A tryptophan sat on one strand of our target, a bacterial DUF3892 domain-containing protein, in a site that ran from the amino terminus across strands and loops to the face of a helix.

Here is the target: MITARIRCINKTDRSSAWERIRSVGGVNPDGKNWKLTLNDAIVGIENKTYAFYVERPAGDRVNVVLAKSAYGNKYLKTTSDGDQPNNLLSLPECP

And here is the nanobody we started from: EVQLVESGGGLVKPGGSLRLSCAASGRTSGIYNMAWFRQAPGKEREFVSAIYRGGSTHYADSVKGRFTISRDNAKNSLYLQMNSLRAEDTAVYYCAAYVVASETNPLNGKYYWGQGTLVTVSS

Predicted starting complex, target first:
Amino acid sequence: MITARIRCINKTDRSSAWERIRSVGGVNPDGKNWKLTLNDAIVGIENKTYAFYVERPAGDRVNVVLAKSAYGNKYLKTTSDGDQPNNLLSLPECP
Amino acid sequence: EVQLVESGGGLVKPGGSLRLSCAASGRTSGIYNMAWFRQAPGKEREFVSAIYRGGSTHYADSVKGRFTISRDNAKNSLYLQMNSLRAEDTAVYYCAAYVVASETNPLNGKYYWGQGTLVTVSS
């Protein structure tokens, strides 16, 4: 299982917070950037290819988990989030 | 560049069995894991089962005890044995493979998907 830090996201222009993440990204061990669409990240989490975490400014790590919206659509949030993926939404835009 | 071709779909009565196959070809040495997904009409694609390079497996709760994933490394083939089939198992079943180029750049791997095989569970 590949464990990786999400360092950035790319946002949609949608108003709903659970629809606002288009892609997630970070840095590989060789220093190269990676970026996954939301769908590919979800697929990888579901089949245990990836395990993701976010590192907050205090240096603590929180795990990324799958969640479902009120309409049944899959999205990403952290274990410390409520219903909305605020820790992910606060990340900078991916290059 | 990995090609995946599913087969074995068809019409089966509730309680019946089917065995799906997925033949992998091309640069298969980089395959990290293989999986089955399915998509019923009007629904999002959902995870069914996965098998990893080390042989460990994972199943969605809805199929545990009824479906068995396996692979034949010599034939580069993935299998899904489906028993005790139910109407809600009706879907197009997709084979997927996650392929990495190197262990130092594992997040820049790529998913490859087959075209799917239809399974219909109906009286």

Residues are numbered sequentially along each chain, without an antibody scheme, which makes that tryptophan W34. In the starting model, the binder's CDR3 reached from W34 to the helix around target V43. CDR1 lay by the target's amino terminus, while CDR2 and several framework residues met the helix and its end.

Every structure and verdict here came from computation, with no affinity measured. Each step altered the best design so far, which I'll call the reference, and was judged against it.

## Step 1: Y111F

Y111F, in CDR3, was predicted to stabilize the complex greatly. The tyrosine had rested against target D40, V43, G44 and Y50, hydrogen-bonding to T49 and the backbone of G44. Phenylalanine gave up those bonds but kept the packing and extended it to T49, while binder F37 gained contact with target N47. A buried hydroxyl has to repay the cost of leaving water, and perhaps this one did not. This design became the reference.

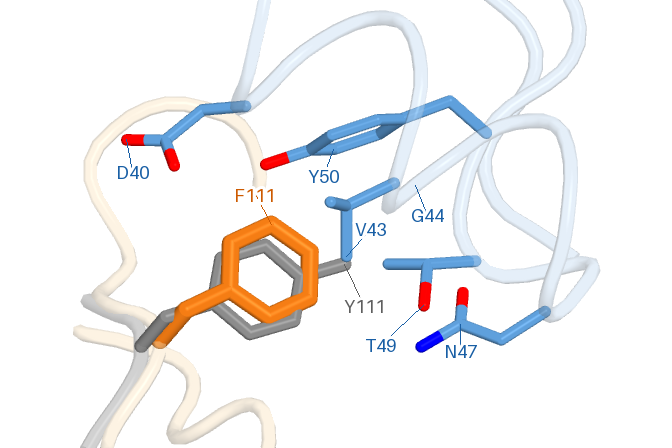
Y111F, with the old side chain gray, the new one orange, and target D40, V43, G44, N47, T49 and Y50 blue. Each close-up shows one of several predicted models, with close polar atoms joined by dashes; the text follows the consensus of the predictions, so the two can differ.

## Step 2: A50Y

In CDR2, A50Y was predicted to destabilize the complex. Alanine had touched target N47, and the new tyrosine reached K48 as well. Elsewhere, though, binder Y32, R45 and F111 lost their contacts with target T49, N39 and D40, respectively. The rigid ring may have nudged the binder out of place. Alanine stayed.

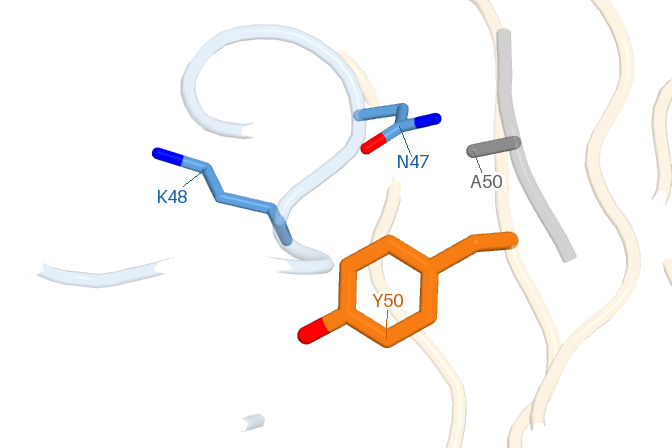
A50Y beside target N47 and K48.

## Step 3: P106G

The CDR3 substitution P106G was predicted to destabilize the complex severely. Proline had nestled against target I2 and P29. With glycine, the binder could not be placed reliably, so I have no new contacts to describe. Glycine removes the ring and frees the backbone, and either change could have unsettled the loop. The reference kept proline.

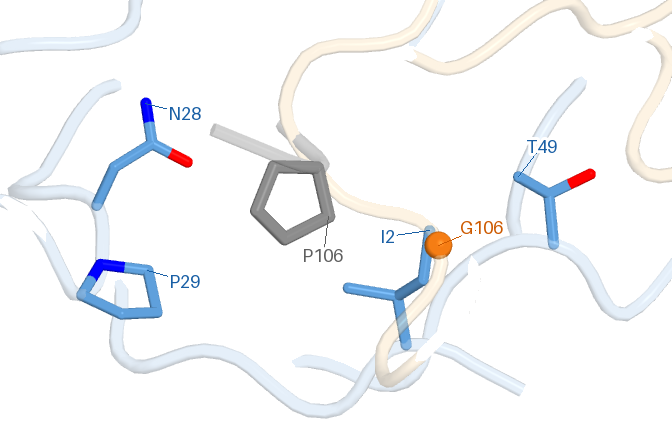
P106G, superimposed on the reference's pose, with target I2, N28, P29 and T49.

## Step 4: N108M

For N108M, also in CDR3, the prediction was a destabilized complex. Asparagine had leaned on target W34 and hydrogen-bonded to the backbone of target N33, whereas methionine only grazed that residue and N28. Among other losses, the backbone bond between binder T104 and target D30 disappeared. The short polar amide, which was retained, probably helped seat this stretch of loop.

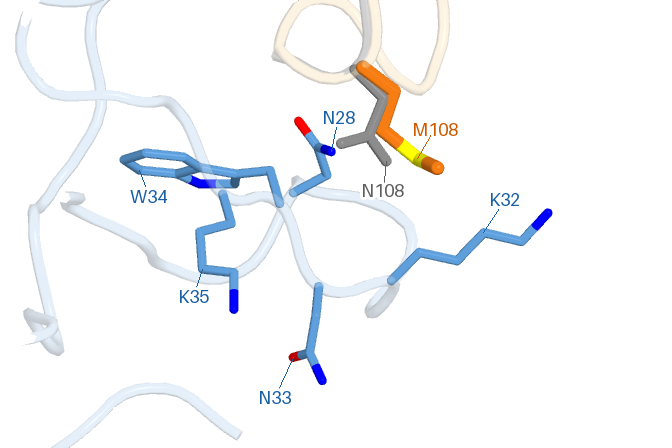
N108M near target N28, K32, N33, W34 and K35.

## Step 5: F111I

F111I was predicted to destabilize the complex, leaving the reference as it was. The binder's phenylalanine had spanned target D40, V43, G44, T49 and Y50, but isoleucine reached only V43. Both side chains are hydrophobic, so the difference likely lay in shape: a short, branched group could not cover the same surface as a flat ring.

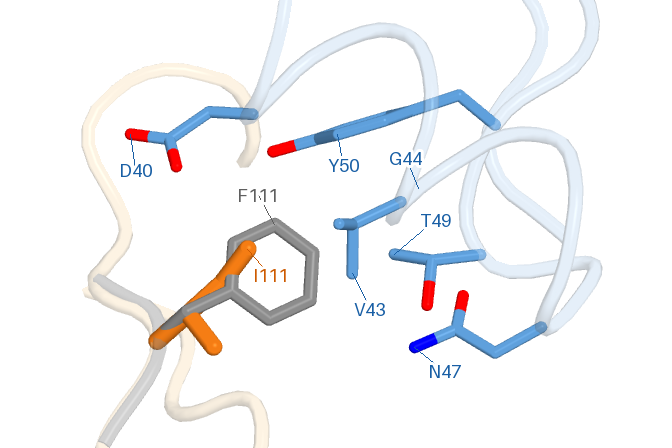
F111I among target D40, V43, G44, N47, T49 and Y50.

## Step 6: Y98H

Near the start of CDR3, Y98H was predicted to destabilize the complex. Like tyrosine, histidine lay against target T49 and Y50 and hydrogen-bonded to the latter, so the local contacts did not explain the result. Farther away, binder Y32 lost its hold on target M1 and T49, and binder R45 its bond to target N39. Tyrosine remained.

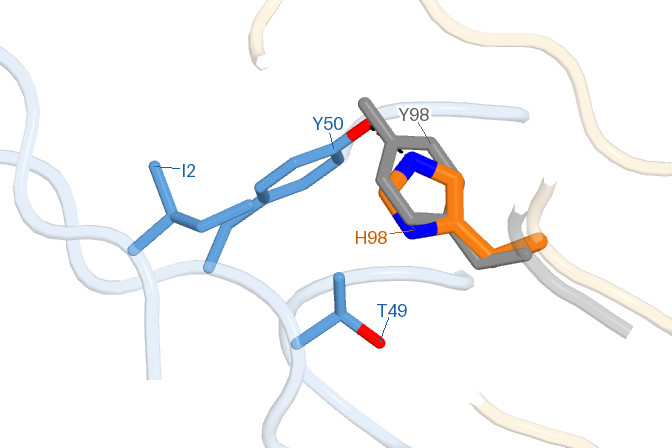
Y98H with target I2, T49 and Y50.

## Step 7: F111L

F111L brought a large predicted destabilization of the complex. Leucine, like isoleucine, kept only target V43 from the ring's broad footprint, and binder L107 also came away from target I2. With both aliphatic replacements falling short, it seemed that hydrophobicity alone was insufficient here, and phenylalanine was carried on.

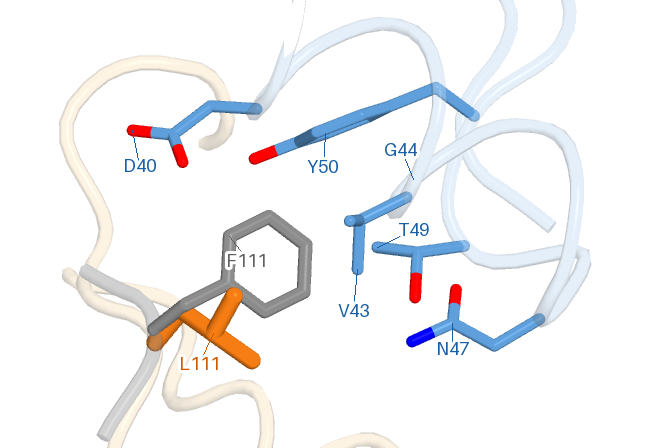
F111L against target D40, V43, G44, N47, T49 and Y50.

## Step 8: A50Q

Back in CDR2, A50Q was predicted to stabilize the complex, and it joined Y111F in the reference. Glutamine kept alanine's contact with target N47 and added K48. Binder N33 gained a hydrogen bond to the backbone of target N47, and binder Y32 and Y98 settled against target M1 and I2, respectively.

Notice that tyrosine here had also reached K48, and that both variants lost the contacts of binder R45 with target N39 and binder F111 with target D40. So those changes did not separate them. More plausibly, flexible glutamine filled the space while letting CDR1 sit closer.

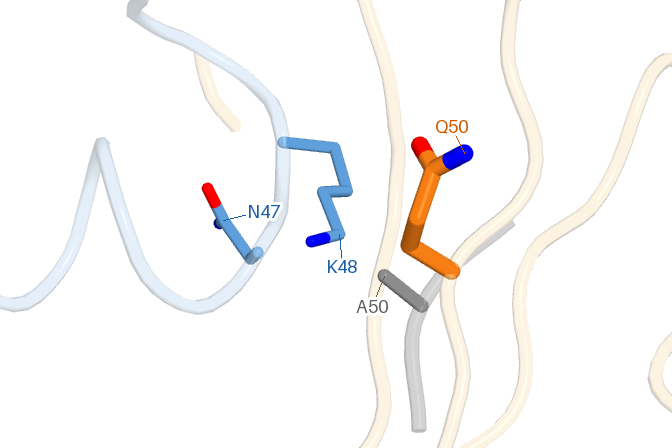
A50Q beside target N47 and K48.

## Step 9: Y32L

In CDR1, Y32L was predicted to destabilize the complex strongly. Tyrosine had covered target M1, I2 and T49 and bonded to the M1 backbone, while leucine merely brushed I2. Next door, binder N33 lost its bond to the backbone of target N47, suggesting that the ring also positioned its neighbour. The substitution was dropped.

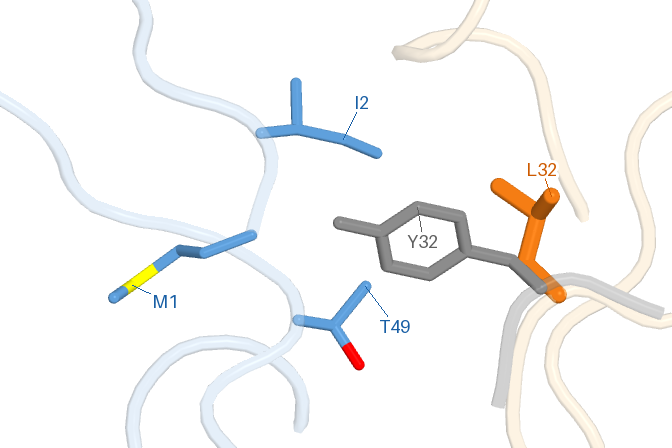
Y32L near target M1, I2 and T49.

## Step 10: N105Y

N105Y, in CDR3, was predicted to destabilize the complex and went no further. Asparagine had touched target N28 and D30, with a hydrogen bond to N28, but tyrosine touched only D30. Binder F111 regained target D40, yet binder T104 and L107 lost their backbone bonds to the target, and binder P106 left target P29. The bulky ring apparently pried the facing loops apart.

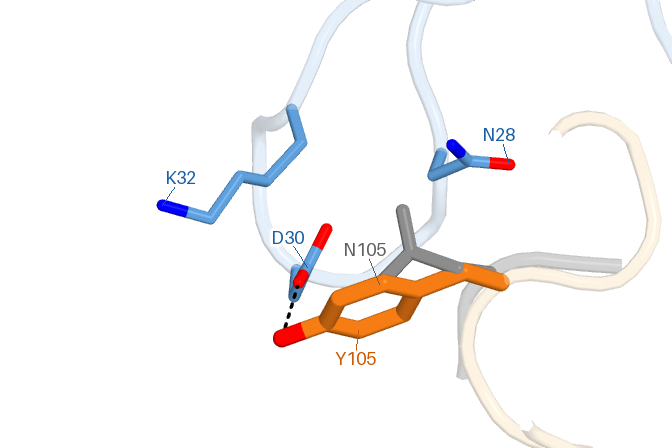
N105Y with target N28, D30 and K32.

## Step 11: Y32V

With Y32V, the predicted destabilization of the complex was large. Valine made no lasting contact where tyrosine had covered target M1, I2 and T49, and binder N33 again lost its bond to target N47. Like leucine, valine presumably lacked the reach and flat face needed to bridge this surface. The reference was unchanged.

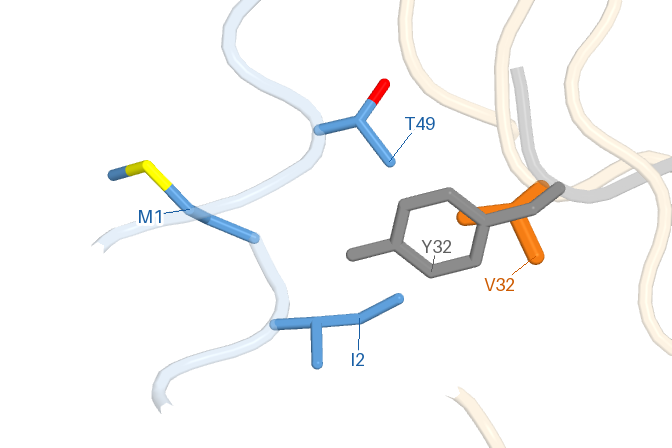
Y32V near target M1, I2 and T49.

## Step 12: N105S

N105S was predicted to stabilize the complex. Serine stayed against target N28 but traded asparagine's hydrogen bond there for one to D30, and binder T104 gained a bond to D30 too. Set beside the tyrosine result, this suggested that a small polar side chain suited the close approach to the target's aspartate. The reference now carried A50Q/N105S/Y111F.

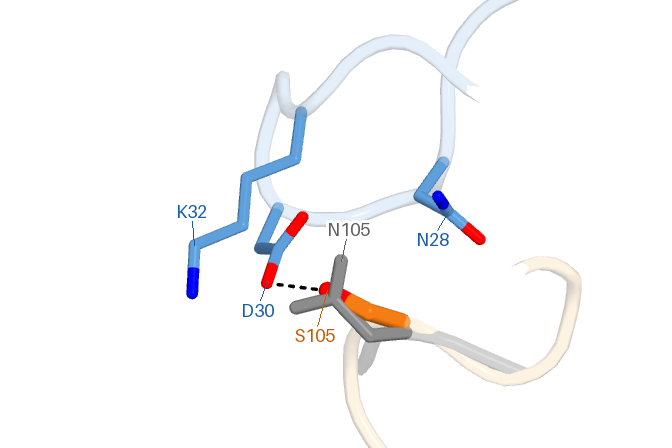
N105S with target N28, D30 and K32.

## Step 13: F111Y

F111Y, which restored the starting residue, was predicted to destabilize the complex. Tyrosine hydrogen-bonded to target N47 and T49 and still lay on V43 and G44, but it lost phenylalanine's packing with T49 and Y50. Once more, added hydrogen bonds seemed a poor exchange for a well-seated nonpolar ring, and phenylalanine stayed.

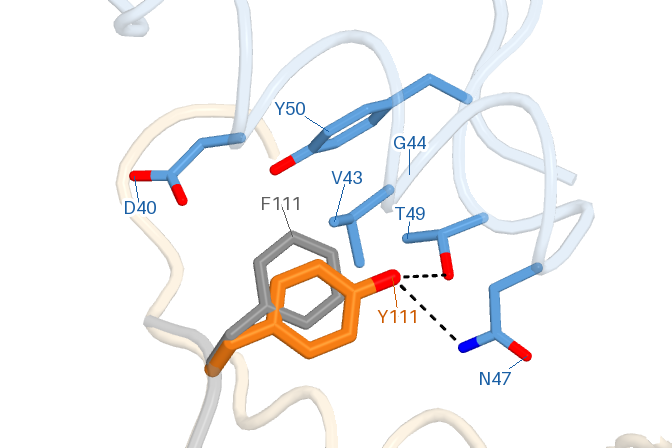
F111Y among target D40, V43, G44, N47, T49 and Y50.

## Step 14: N33H

The CDR1 substitution N33H was predicted to destabilize the complex sharply. Asparagine had hydrogen-bonded to target T49 and the backbone of N47, whereas histidine engaged only T49. Binder Y32, F37 and R45 also lost contacts with target T49, E46 and K74, respectively. The larger ring may have shifted the binder as far away as its framework. Asparagine was kept.

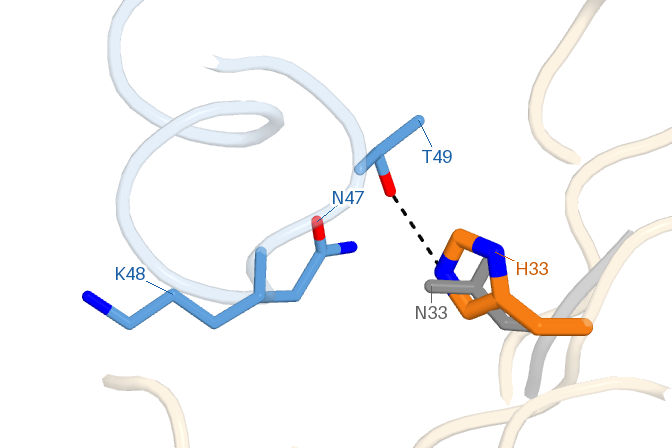
N33H beside target N47, K48 and T49.

## Step 15: Y32F

Y32F was predicted to leave the complex about as stable as before. Phenylalanine lost the bond to the backbone of target M1 but still covered M1, I2 and T49. Recall leucine and valine: together, these variants pointed to the aromatic ring as the important part, with the hydroxyl dispensable. The reference retained tyrosine.

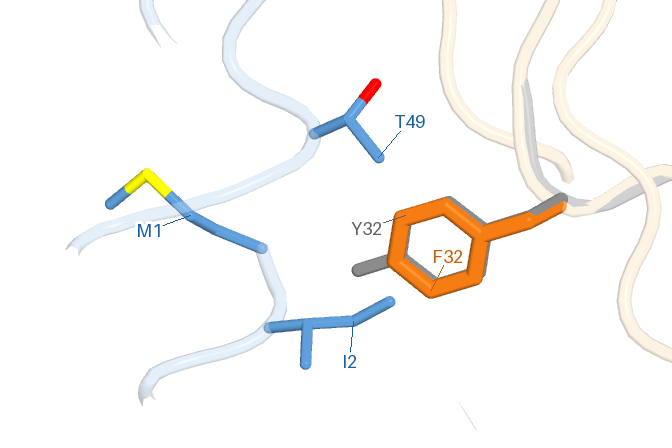
Y32F near target M1, I2 and T49.

## Step 16: L107R

In CDR3, L107R was predicted to destabilize the complex greatly. Leucine had sat among target I2, A4, W34, Y50 and F52, its backbone bonded to N28. Arginine kept much of that packing but lost F52 and the N28 bond, bonding instead to target Y50 and the T3 backbone.

New contacts appeared elsewhere, including a salt bridge from binder E44 to target K68, while CDR1 lost its bonds to target M1 and N47. I read this as a binder displaced by a charge in a hydrophobic pocket. Leucine stayed.

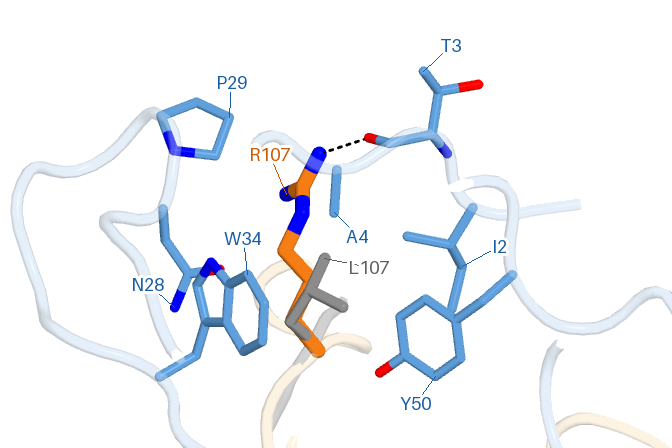
L107R among target I2, T3, A4, N28, P29, W34 and Y50.

## Step 17: Y98M

The prediction for Y98M was a destabilized complex. Methionine preserved the packing with target T49 and Y50 but lacked the hydrogen bond to Y50, and binder Y32 no longer rested on target M1. Histidine had kept that bond and still fallen short, so tyrosine's overall size and shape probably mattered. It remained in place.

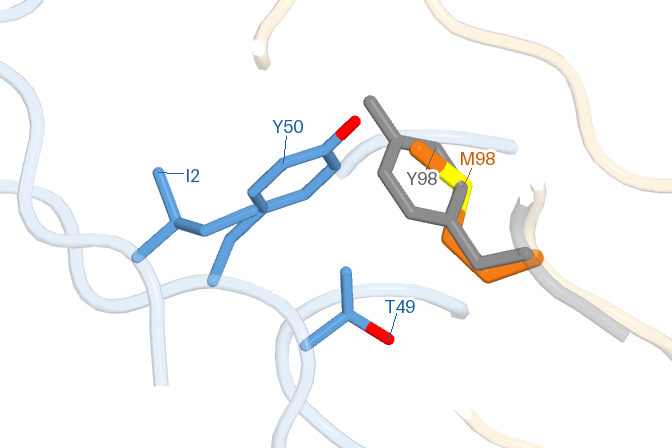
Y98M with target I2, T49 and Y50.

## Step 18: T104S

T104S, in CDR3, was predicted neither to stabilize nor to destabilize the complex appreciably. Serine reproduced threonine's contacts with target D30, including the bond between their backbones, so the methyl group apparently added little. The reference kept threonine.

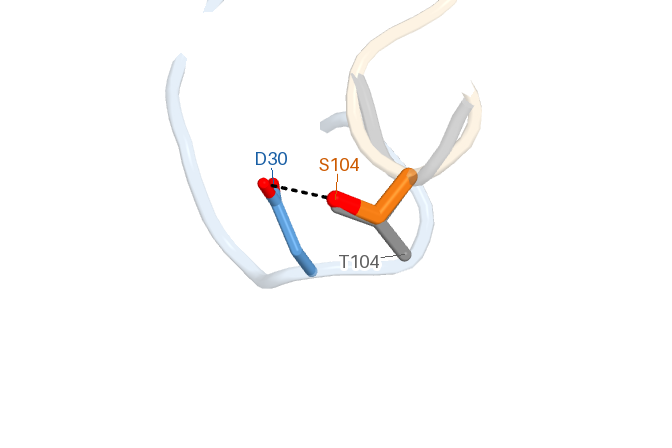
T104S beside target D30.

## What the target wanted

The best design overall was A50Q/N105S/Y111F, predicted to form a far more stable complex than the starting nanobody, with a confidently modelled interface.

Here is its sequence: EVQLVESGGGLVKPGGSLRLSCAASGRTSGIYNMAWFRQAPGKEREFVSQIYRGGSTHYADSVKGRFTISRDNAKNSLYLQMNSLRAEDTAVYYCAAYVVASETSPLNGKFYWGQGTLVTVSS

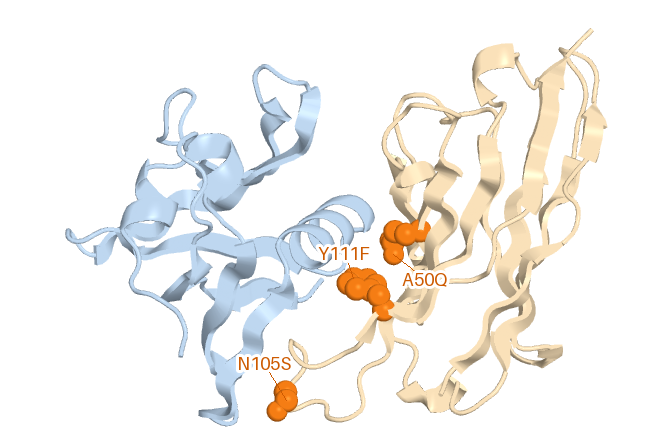
The whole final complex, with the target pale blue, the binder pale orange and the A50Q/N105S/Y111F side chains as orange spheres.

So what should you take away? The predictions favored a hydrophobic centre in the binder's CDR3: leucine at 107 in the pocket by target W34, proline at 106 against target I2 and P29, and phenylalanine at 111 between the target's helix and its Y50. Around that centre, they favored tyrosine at binder position 98 and either tyrosine or phenylalanine at 32, over the target's amino terminus.

The binder's polar positions did best with side chains of suitable size: asparagine at 33 and 108 to bond to the target's backbone, glutamine at 50 beside target N47 and K48, and serine at 105 with threonine or serine at 104 facing target D30.

The predictions argued against arginine at binder position 107, glycine at 106, aliphatic replacements at 32 or 111, methionine at 98 or 108, histidine at 33 or 98, and tyrosine at 50, 105 or 111. At both 32 and 111, they favored fitting the ring to the surface over adding a hydrogen bond.